How can a helical minibinder grip a surface where greasy side chains, charged groups and exposed backbone lie side by side? That is the problem posed by this site, made mostly of strands and loops, on the plasmid maintenance system killer protein from Microbacteriaceae. All structures here, and every gain or loss in binding, are computed predictions that no measurement has confirmed.

Target sequence: MAKAERVDRPLKKSEFQIVYGSSEAKKGWRDLLATQRSQLVDAWNLLTTDPFAHNAQIHPLKGSLGIVTRGGVEHVQRQCELSQGARIWFYVDDMNFVVVKVHTRHPNQTK

Starting binder: SEEERRREEVREHVRDAKEQIMEHMKRKGIKDREFQRRIKEILERLIANPASMREAVRVLEEILRMIREWRKRNQ

Predicted starting complex, target first:
């Protein structure tokens, strides 16, 4: 029937907490969750356990996109690609996976 | 081996980041050759002896903080 109270999944000490870096990031995440939930759920484990991976799915952004400034602080920006072309731009701050921007479809970044 | 592959992945990232950081300094108008040399030395040491990807990113972000602080004092 109706649940009175959920039990949240605990994080291991070695896991990263996903947080929004802005209201834009929050909106993009919600759009992604609403339209590509399965792909986002499949990616969750990677994002929380291995955000520093270097492969076809997770890698640094190149050129001027490789550095992002938030709150007056420069960060190394990385990208996670989902299986249907959505992209999550993020940086890691301590144990926080900070979402910078979400593209719900493949962005065109040709130069 | 797996360890050698991971080290080379770190090197690849740091080499790419070096180009980005040098361009970042150029865009910010940093022309001081001694400061540029200091930054390059840190990057070259990281490439020569890469640790983990996490540690490499931390060093890269420390470099970005050094650049920001240099600009505050000199621009």
């Amino acid at each position: 029937m109706a649940k009175a109270e959920r039990v949240d999944r605990p994080l291991k000490k070695s896991e990263f907490q996903i947080v929004y870096g802005s209201s834009e990031a929050k909106k993009g995440w919600r759009d992604l969750l609403a339209t590509q939930r399965s792909q986002l759920v499949d990616a969750w484990n990677l994002l929380t356990t291995d955000p520093f991976a270097h492969n076809a799915q997770i890698h640094p952004l190149k050129g001027s996109l490789g550095i992002v400034t938030r709150g007056g602080v420069e960060h190394v920006q990385r990208q996670c690609e989902l299986s249907q072309g959505a992209r999550i731009w993020f940086y890691v701050d301590d144990m926080n996976f900070v979402v910078v921007k979400v593209h719900t479809r493949h962005p065109n970044q040709t130069k | 081996s797996e360890e050698e592959r991971r080290r080379e992945e770190v090197r690849e990232h740091v080499r790419d980041a070096k180009e980005q950081i040098m361009e970042h300094m150029k865009r910010k108008g940093i022309k001081d050759r001694e400061f540029q040399r200091r930054i390059k030395e840190i990057l070259e040491r990281l490439i020569a002896n890469p640790a983990s990807m996490r540690e490499a990113v931390r060093v890269l972000e420390e470099i970005l903080r050094m650049i920001r602080e240099w600009r505050k004092r000199n621009q």

Each step makes one swap in the incumbent, the best design so far.

## Step 1: R68L

Arg68, on binder helix 3, rests against the target's Val73 and forms a salt bridge with its Glu74. What happens with the uncharged side chain of R68L?

Result: The swap is predicted to be damaging, and the starting design stays. The variant has no reliable modelled placement, but leucine cannot form a salt bridge, which is a likely cost.

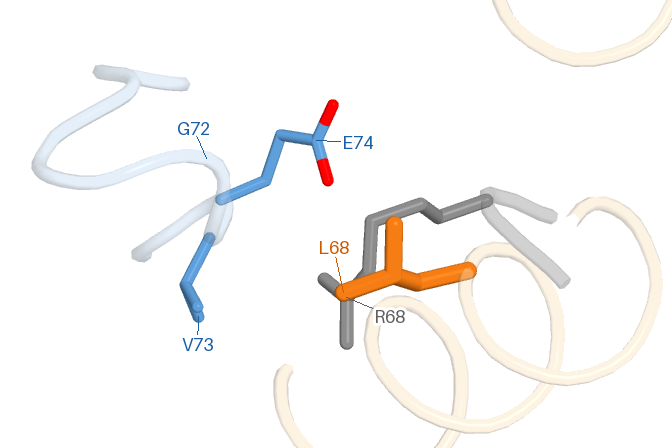
R68L, with the old side chain in gray, the new one in orange, and target residues Gly72, Val73 and Glu74 in blue. Here and below, any dashes link polar atoms that lie close in one sampled model; the text goes by what most predictions agree on, which may be fewer bonds.

## Step 2: L60E

The binder's Leu60, also on helix 3, only grazes target Val76. How does L60E fare, placing an acid there?

Result: It is predicted to be damaging and is set aside. No dependable pose emerges. A carboxylate beside valine may lose water without gaining a polar partner.

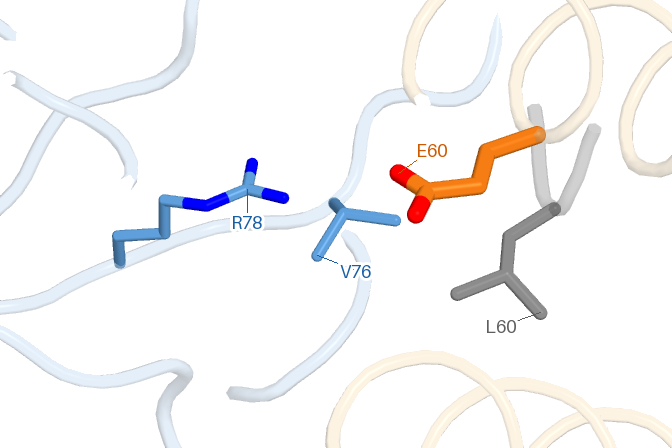
L60E with target residues Val76 and Arg78.

## Step 3: R68K

R68K keeps the positive charge. Can lysine stand in for binder Arg68 against the target's Val73 and Glu74?

Result: This swap is predicted to be damaging. Lys68 leaves both partners to touch target Gly72 and hydrogen-bond to its backbone. Contacts shift elsewhere too: binder His24 gains a hydrogen bond to target Glu74, while binder Glu61 loses its bond to the backbone of target Val76. Arginine's reach and flat tip seem to matter beyond its charge.

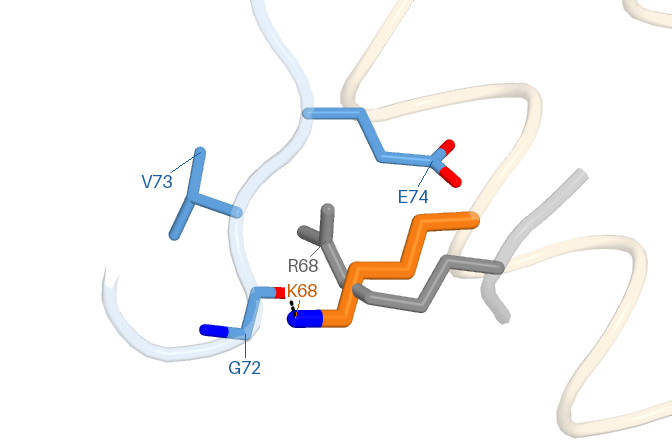
R68K with target residues Gly72, Val73 and Glu74.

## Step 4: M53Y

Met53, on binder helix 3, lies against two target rings, Phe52 and His54. What does adding another ring through M53Y do?

Result: The effect is predicted to be severely damaging. The variant cannot be placed with confidence; perhaps rigid, bulky tyrosine fails to fit where a flexible chain can.

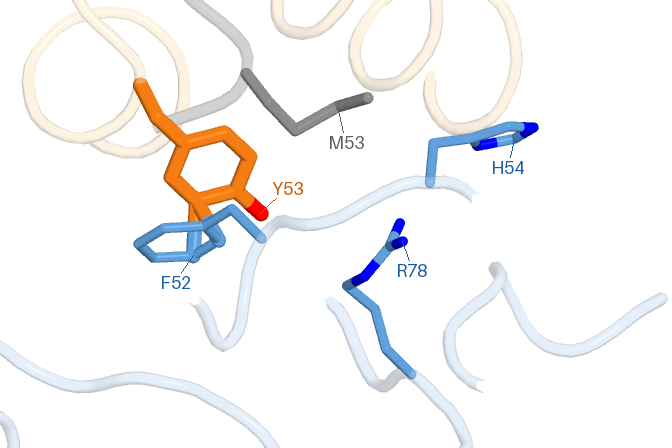
M53Y with target residues Phe52, His54 and Arg78.

## Step 5: L64K

Leu64, on binder helix 3, nestles against the target's strand residues Ile67 and Glu74. How does L64K do, bringing a positive charge near that acid?

Result: It is predicted to be highly damaging, with no trustworthy pose. Any attraction to Glu74 probably fails to repay the loss of leucine's fit against Ile67.

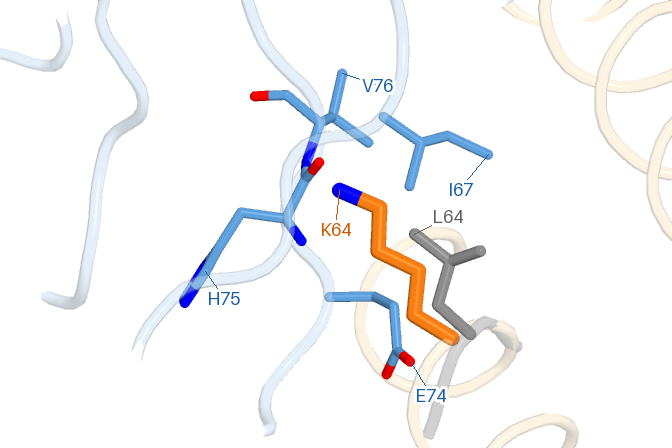
L64K, laid onto the earlier design's pose, with target residues Ile67, Glu74, His75 and Val76.

## Step 6: Q75A

Gln75, in the loop that ends the binder, has no lasting contact with the target. Does trimming it with Q75A matter?

Result: The swap is predicted to be tolerated, essentially neutral, and is not carried forward. Alanine makes no stable contact either, which presumably explains the indifference.

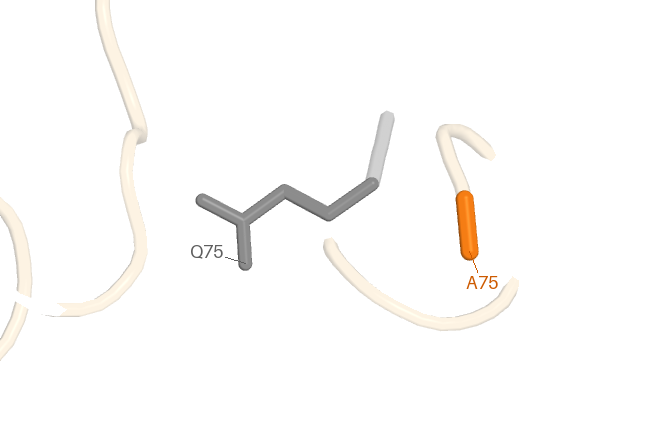
Q75A, with no target residue near enough to be drawn.

## Step 7: R54Y

Arg54, on binder helix 3, leans on the target's loop residues Phe16 and Phe52. Does the aromatic swap R54Y suit these neighbours?

Result: Tyrosine is predicted to be damaging here, and its contacts are uncertain. Arginine can lay a long chain and a flat cation against aromatic rings, an arrangement tyrosine may not reproduce.

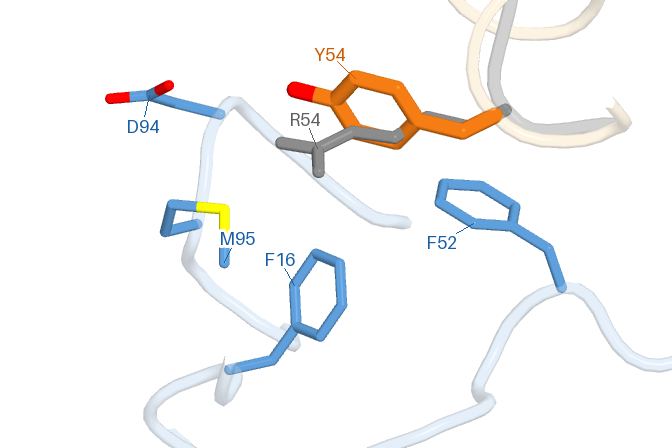
R54Y with target residues Phe16, Phe52, Asp94 and Met95.

## Step 8: Q20K

On binder helix 1, Gln20 hydrogen-bonds to the backbone of target Leu61 and touches target Lys62. What follows from lengthening it with Q20K?

Result: The change is predicted to be damaging. Lys20 keeps both contacts and adds the target's Gly63 and Gly66, but binder Val57 parts from target Val76. A longer, positive side chain beside Lys62 may cause repulsion or nudge the binder out of position.

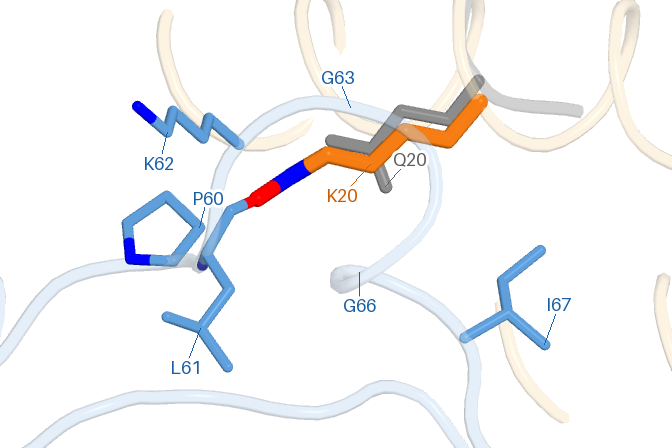
Q20K with target residues including Leu61, Lys62, Gly63 and Gly66.

## Step 9: R54T

Binder Arg54 spans the target's Phe16 and Phe52. What if R54T puts a small, neutral residue there?

Result: This is predicted to be strongly damaging, a larger setback than tyrosine. No convincing pose is found. Threonine is probably too short to cover both rings, and it is a poorer helix former.

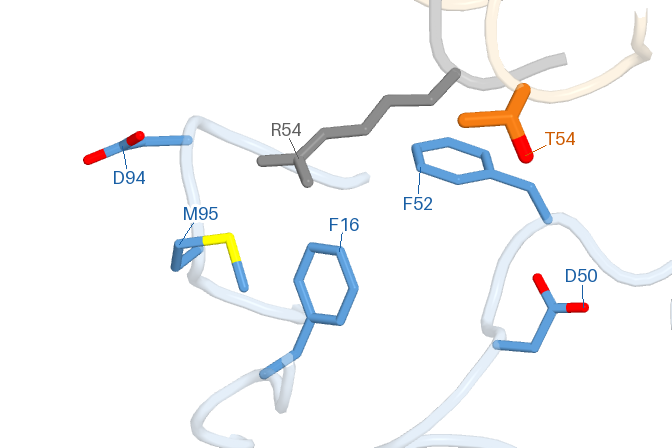
R54T with target residues including Phe16 and Phe52.

## Step 10: L64E

Binder Leu64 meets the target's Ile67 and Glu74. How does the negative charge of L64E compare?

Result: Like lysine, glutamate is predicted to be severely damaging, leaving the binding arrangement unresolved. Both charges fare badly, suggesting a need for nonpolar packing, and repulsion from Glu74 may add to the cost.

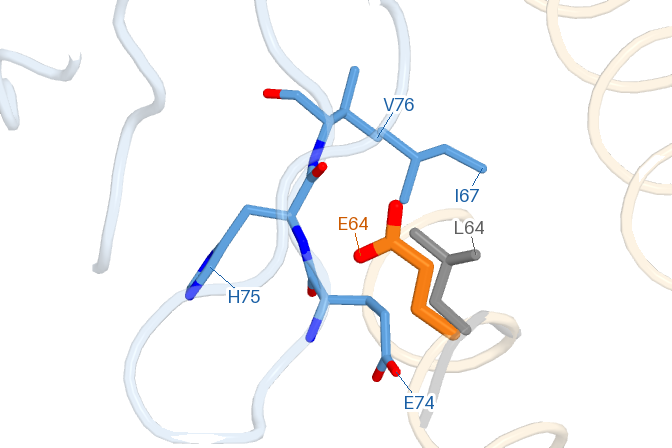
L64E, laid onto the earlier design's pose, with target residues Ile67, Glu74, His75 and Val76.

## Step 11: R68Y

Binder Arg68 offers a flat group near the target's Val73 and Glu74. Can the flat ring introduced by R68Y serve instead?

Result: The ring is predicted to be damaging. Tyr68 touches only target Gly72. New hydrogen bonds link binder Gln20 to the backbone of target Ser64 and binder Glu61 to target His75, but apparently do not make up for the lost salt bridge and Val73 contact.

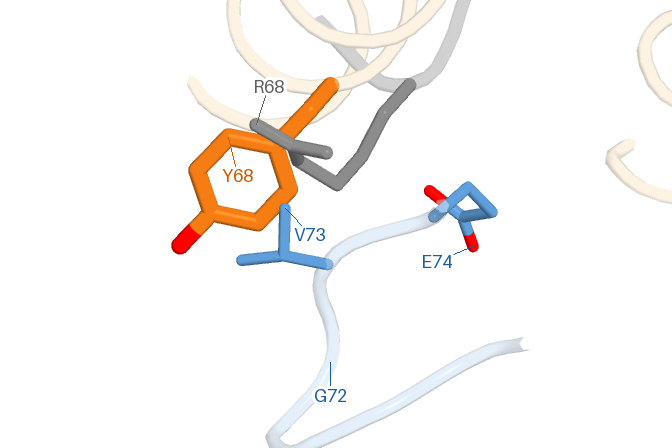
R68Y with target residues Gly72, Val73 and Glu74.

## Step 12: L64I

L64I preserves the size and greasiness of binder Leu64, which sits against the target's Ile67 and Glu74. Does moving the branch point matter?

Result: Even this swap is predicted to be highly damaging, and no reliable pose results. Isoleucine branches closer to the backbone, so the position appears to depend on leucine's shape as well as its nonpolar character.

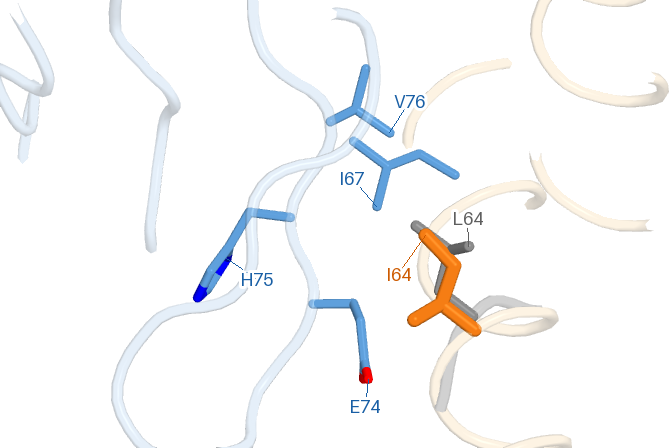
L64I with target residues Ile67, Glu74, His75 and Val76.

## Step 13: H13M

His13, on binder helix 1, rests on target Pro60. How does H13M fare, trading the ring for a flexible chain?

Result: It is predicted to be damaging. Met13 moves to target His54, which binder Glu9 no longer touches, and the binder's Val57 and Glu61 stop packing against target Val76. Histidine's fit on Pro60 may help keep both helices seated.

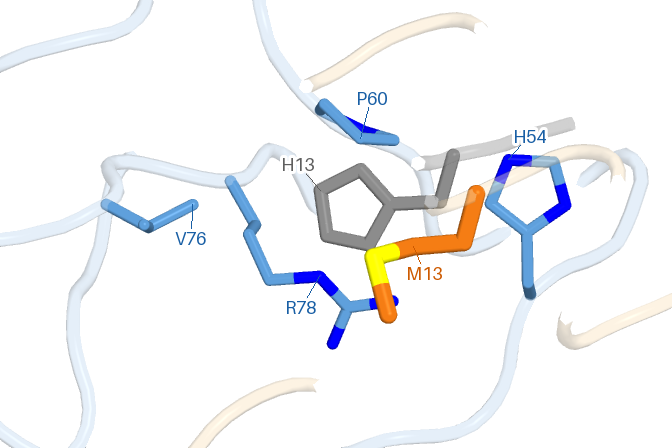
H13M with target residues His54, Pro60, Val76 and Arg78.

## Step 14: E9I

Glu9, on binder helix 1, touches His54 in a target loop. What does the nonpolar swap E9I bring?

Result: The swap is predicted to be tolerated, with no clear change, so the incumbent stays. Ile9 still touches His54, and binder Gln20 gains a hydrogen bond to the backbone of target Ser64. The charge at position 9 seems dispensable.

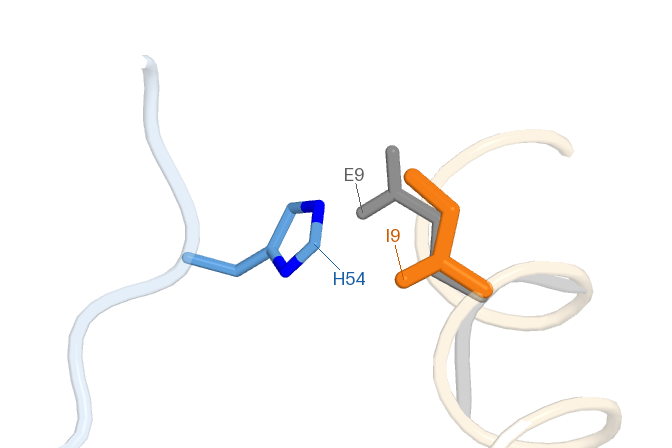
E9I with target His54, the old binder laid onto the new pose.

## Step 15: L64S

Binder Leu64 fills space beside the target's Ile67 and Glu74. What happens when L64S makes it small and polar?

Result: Serine is predicted to be strongly damaging, and the complex cannot be modelled confidently. It probably leaves a gap, again pointing to a need for leucine's particular fit.

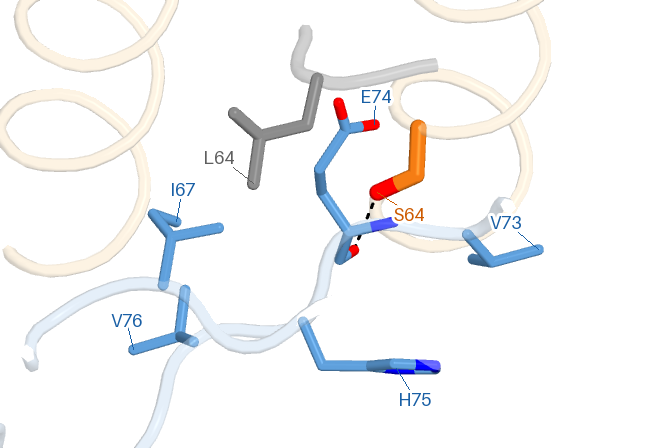
L64S with target residues including Ile67 and Glu74.

## Step 16: M53E

Binder Met53 contacts the target's Phe52 and His54. How does an acid of similar length do in M53E?

Result: The swap is predicted to be strongly advantageous, and this variant becomes the incumbent. Glu53 keeps Phe52, gives up His54, and lies against target Arg78, forming a salt bridge. Its slim chain likely preserves packing while pairing with a charge that neither methionine nor tyrosine can balance.

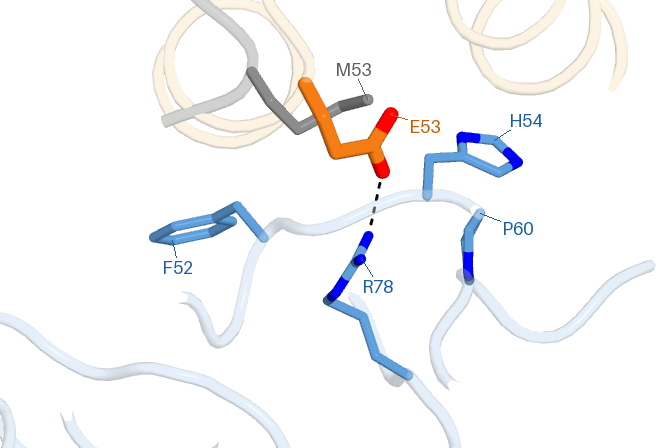
M53E with target residues Phe52, His54, Pro60 and Arg78.

## Step 17: H13Y

In the incumbent, now carrying Glu53, binder His13 still sits on target Pro60. What does the larger ring of H13Y do?

Result: It is predicted to be severely damaging, so histidine stays. Tyr13 leaves Pro60 and merely brushes target Val76. The binder's Arg54, Leu60 and Arg68 lose their packing against the target's Phe16, Val76 and Val73, respectively. As with methionine, a change on helix 1 seems to unsettle helix 3.

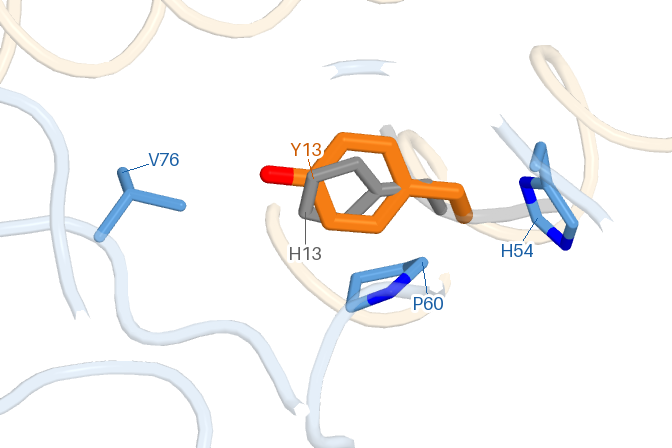
H13Y with target residues His54, Pro60 and Val76.

## Step 18: E9L

Binder Glu9 still touches target His54 in the incumbent. How does E9L fare?

Result: Leucine is predicted to be advantageous and joins Glu53 in a new incumbent. Leu9 touches the same His54, so the contacts alone do not explain the gain. Leucine may suit the helix or the ring better than isoleucine, though the two are tested in different backgrounds.

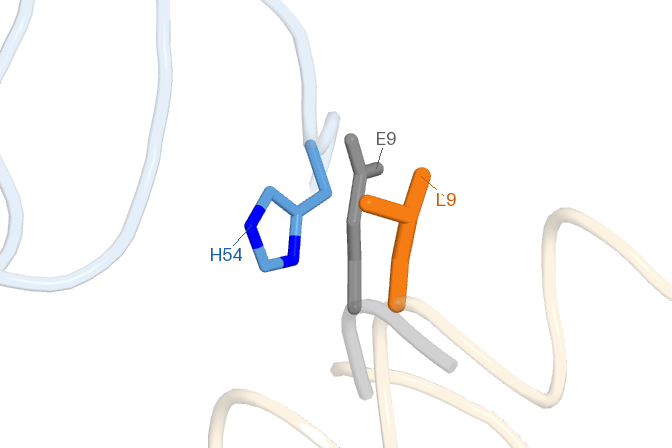
E9L with target His54.

## Step 19: Q20T

With Leu9 and Glu53 in place, binder Gln20 lies against the target's Gly63, Ser64 and Leu65. What comes of shortening it with Q20T?

Result: This change is predicted to be advantageous and is kept. Thr20 hydrogen-bonds to the backbone of target Gly63 and touches both that residue and target Ile67. Threonine's hydroxyl and methyl groups plausibly serve polar backbone and greasy side chain together, without lysine's length or charge.

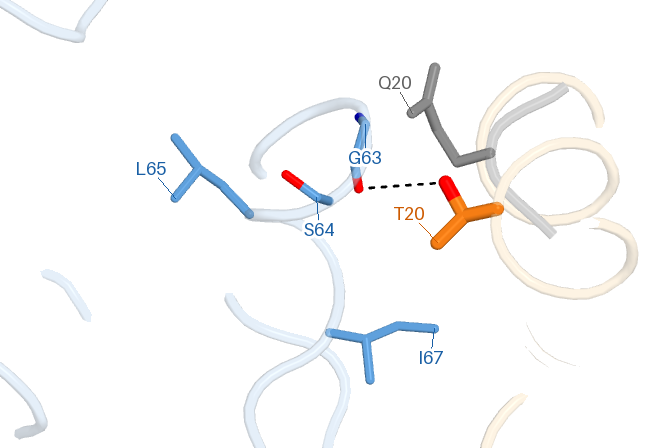
Q20T with target residues Gly63, Ser64, Leu65 and Ile67.

## What does this target want from a binder?

The best design of the series carries E9L, Q20T and M53E. It is predicted to bind far better than the start, and its interface is modelled with confidence.

Final binder: SEEERRRELVREHVRDAKETIMEHMKRKGIKDREFQRRIKEILERLIANPASEREAVRVLEEILRMIREWRKRNQ

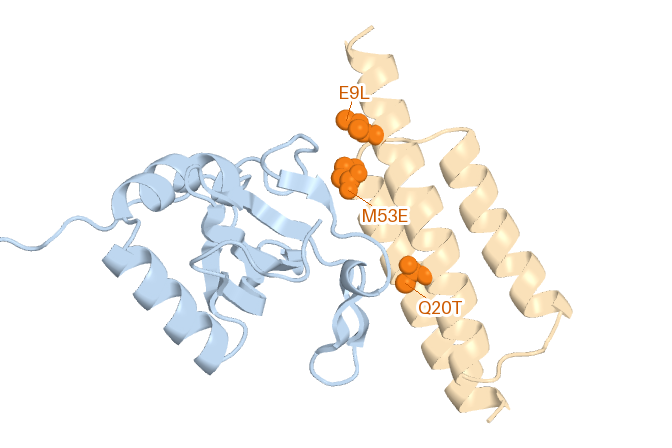
The final complex, with the target in pale blue, the binder in pale orange, and side chains that differ from the start as orange spheres.

On binder helix 3, the predictions favor glutamate at 53 to pair with target Arg78, arginine at 54 across the target's Phe16 and Phe52, leucine at 64 against target Ile67, and arginine at 68 to pair with target Glu74. The binder's Val57, Leu60 and Glu61 gather around target Val76, with Glu61 bonding to its backbone, although positions 57 and 61 are never varied.

On binder helix 1, they favor leucine at 9 against target His54, histidine at 13 on target Pro60, and threonine at 20 beside target Gly63. Binder Asp16, also untested, bonds to that glycine's backbone too.

The predictions argue against an acid at 60, lysine at 20, tyrosine at 53, and the replacements tried at 13, 54, 64 and 68, including the seemingly mild L64I and R68K. They favor charge where it can reach a partner without sacrificing packing, and side chains whose shape matches the target as well as their chemistry does.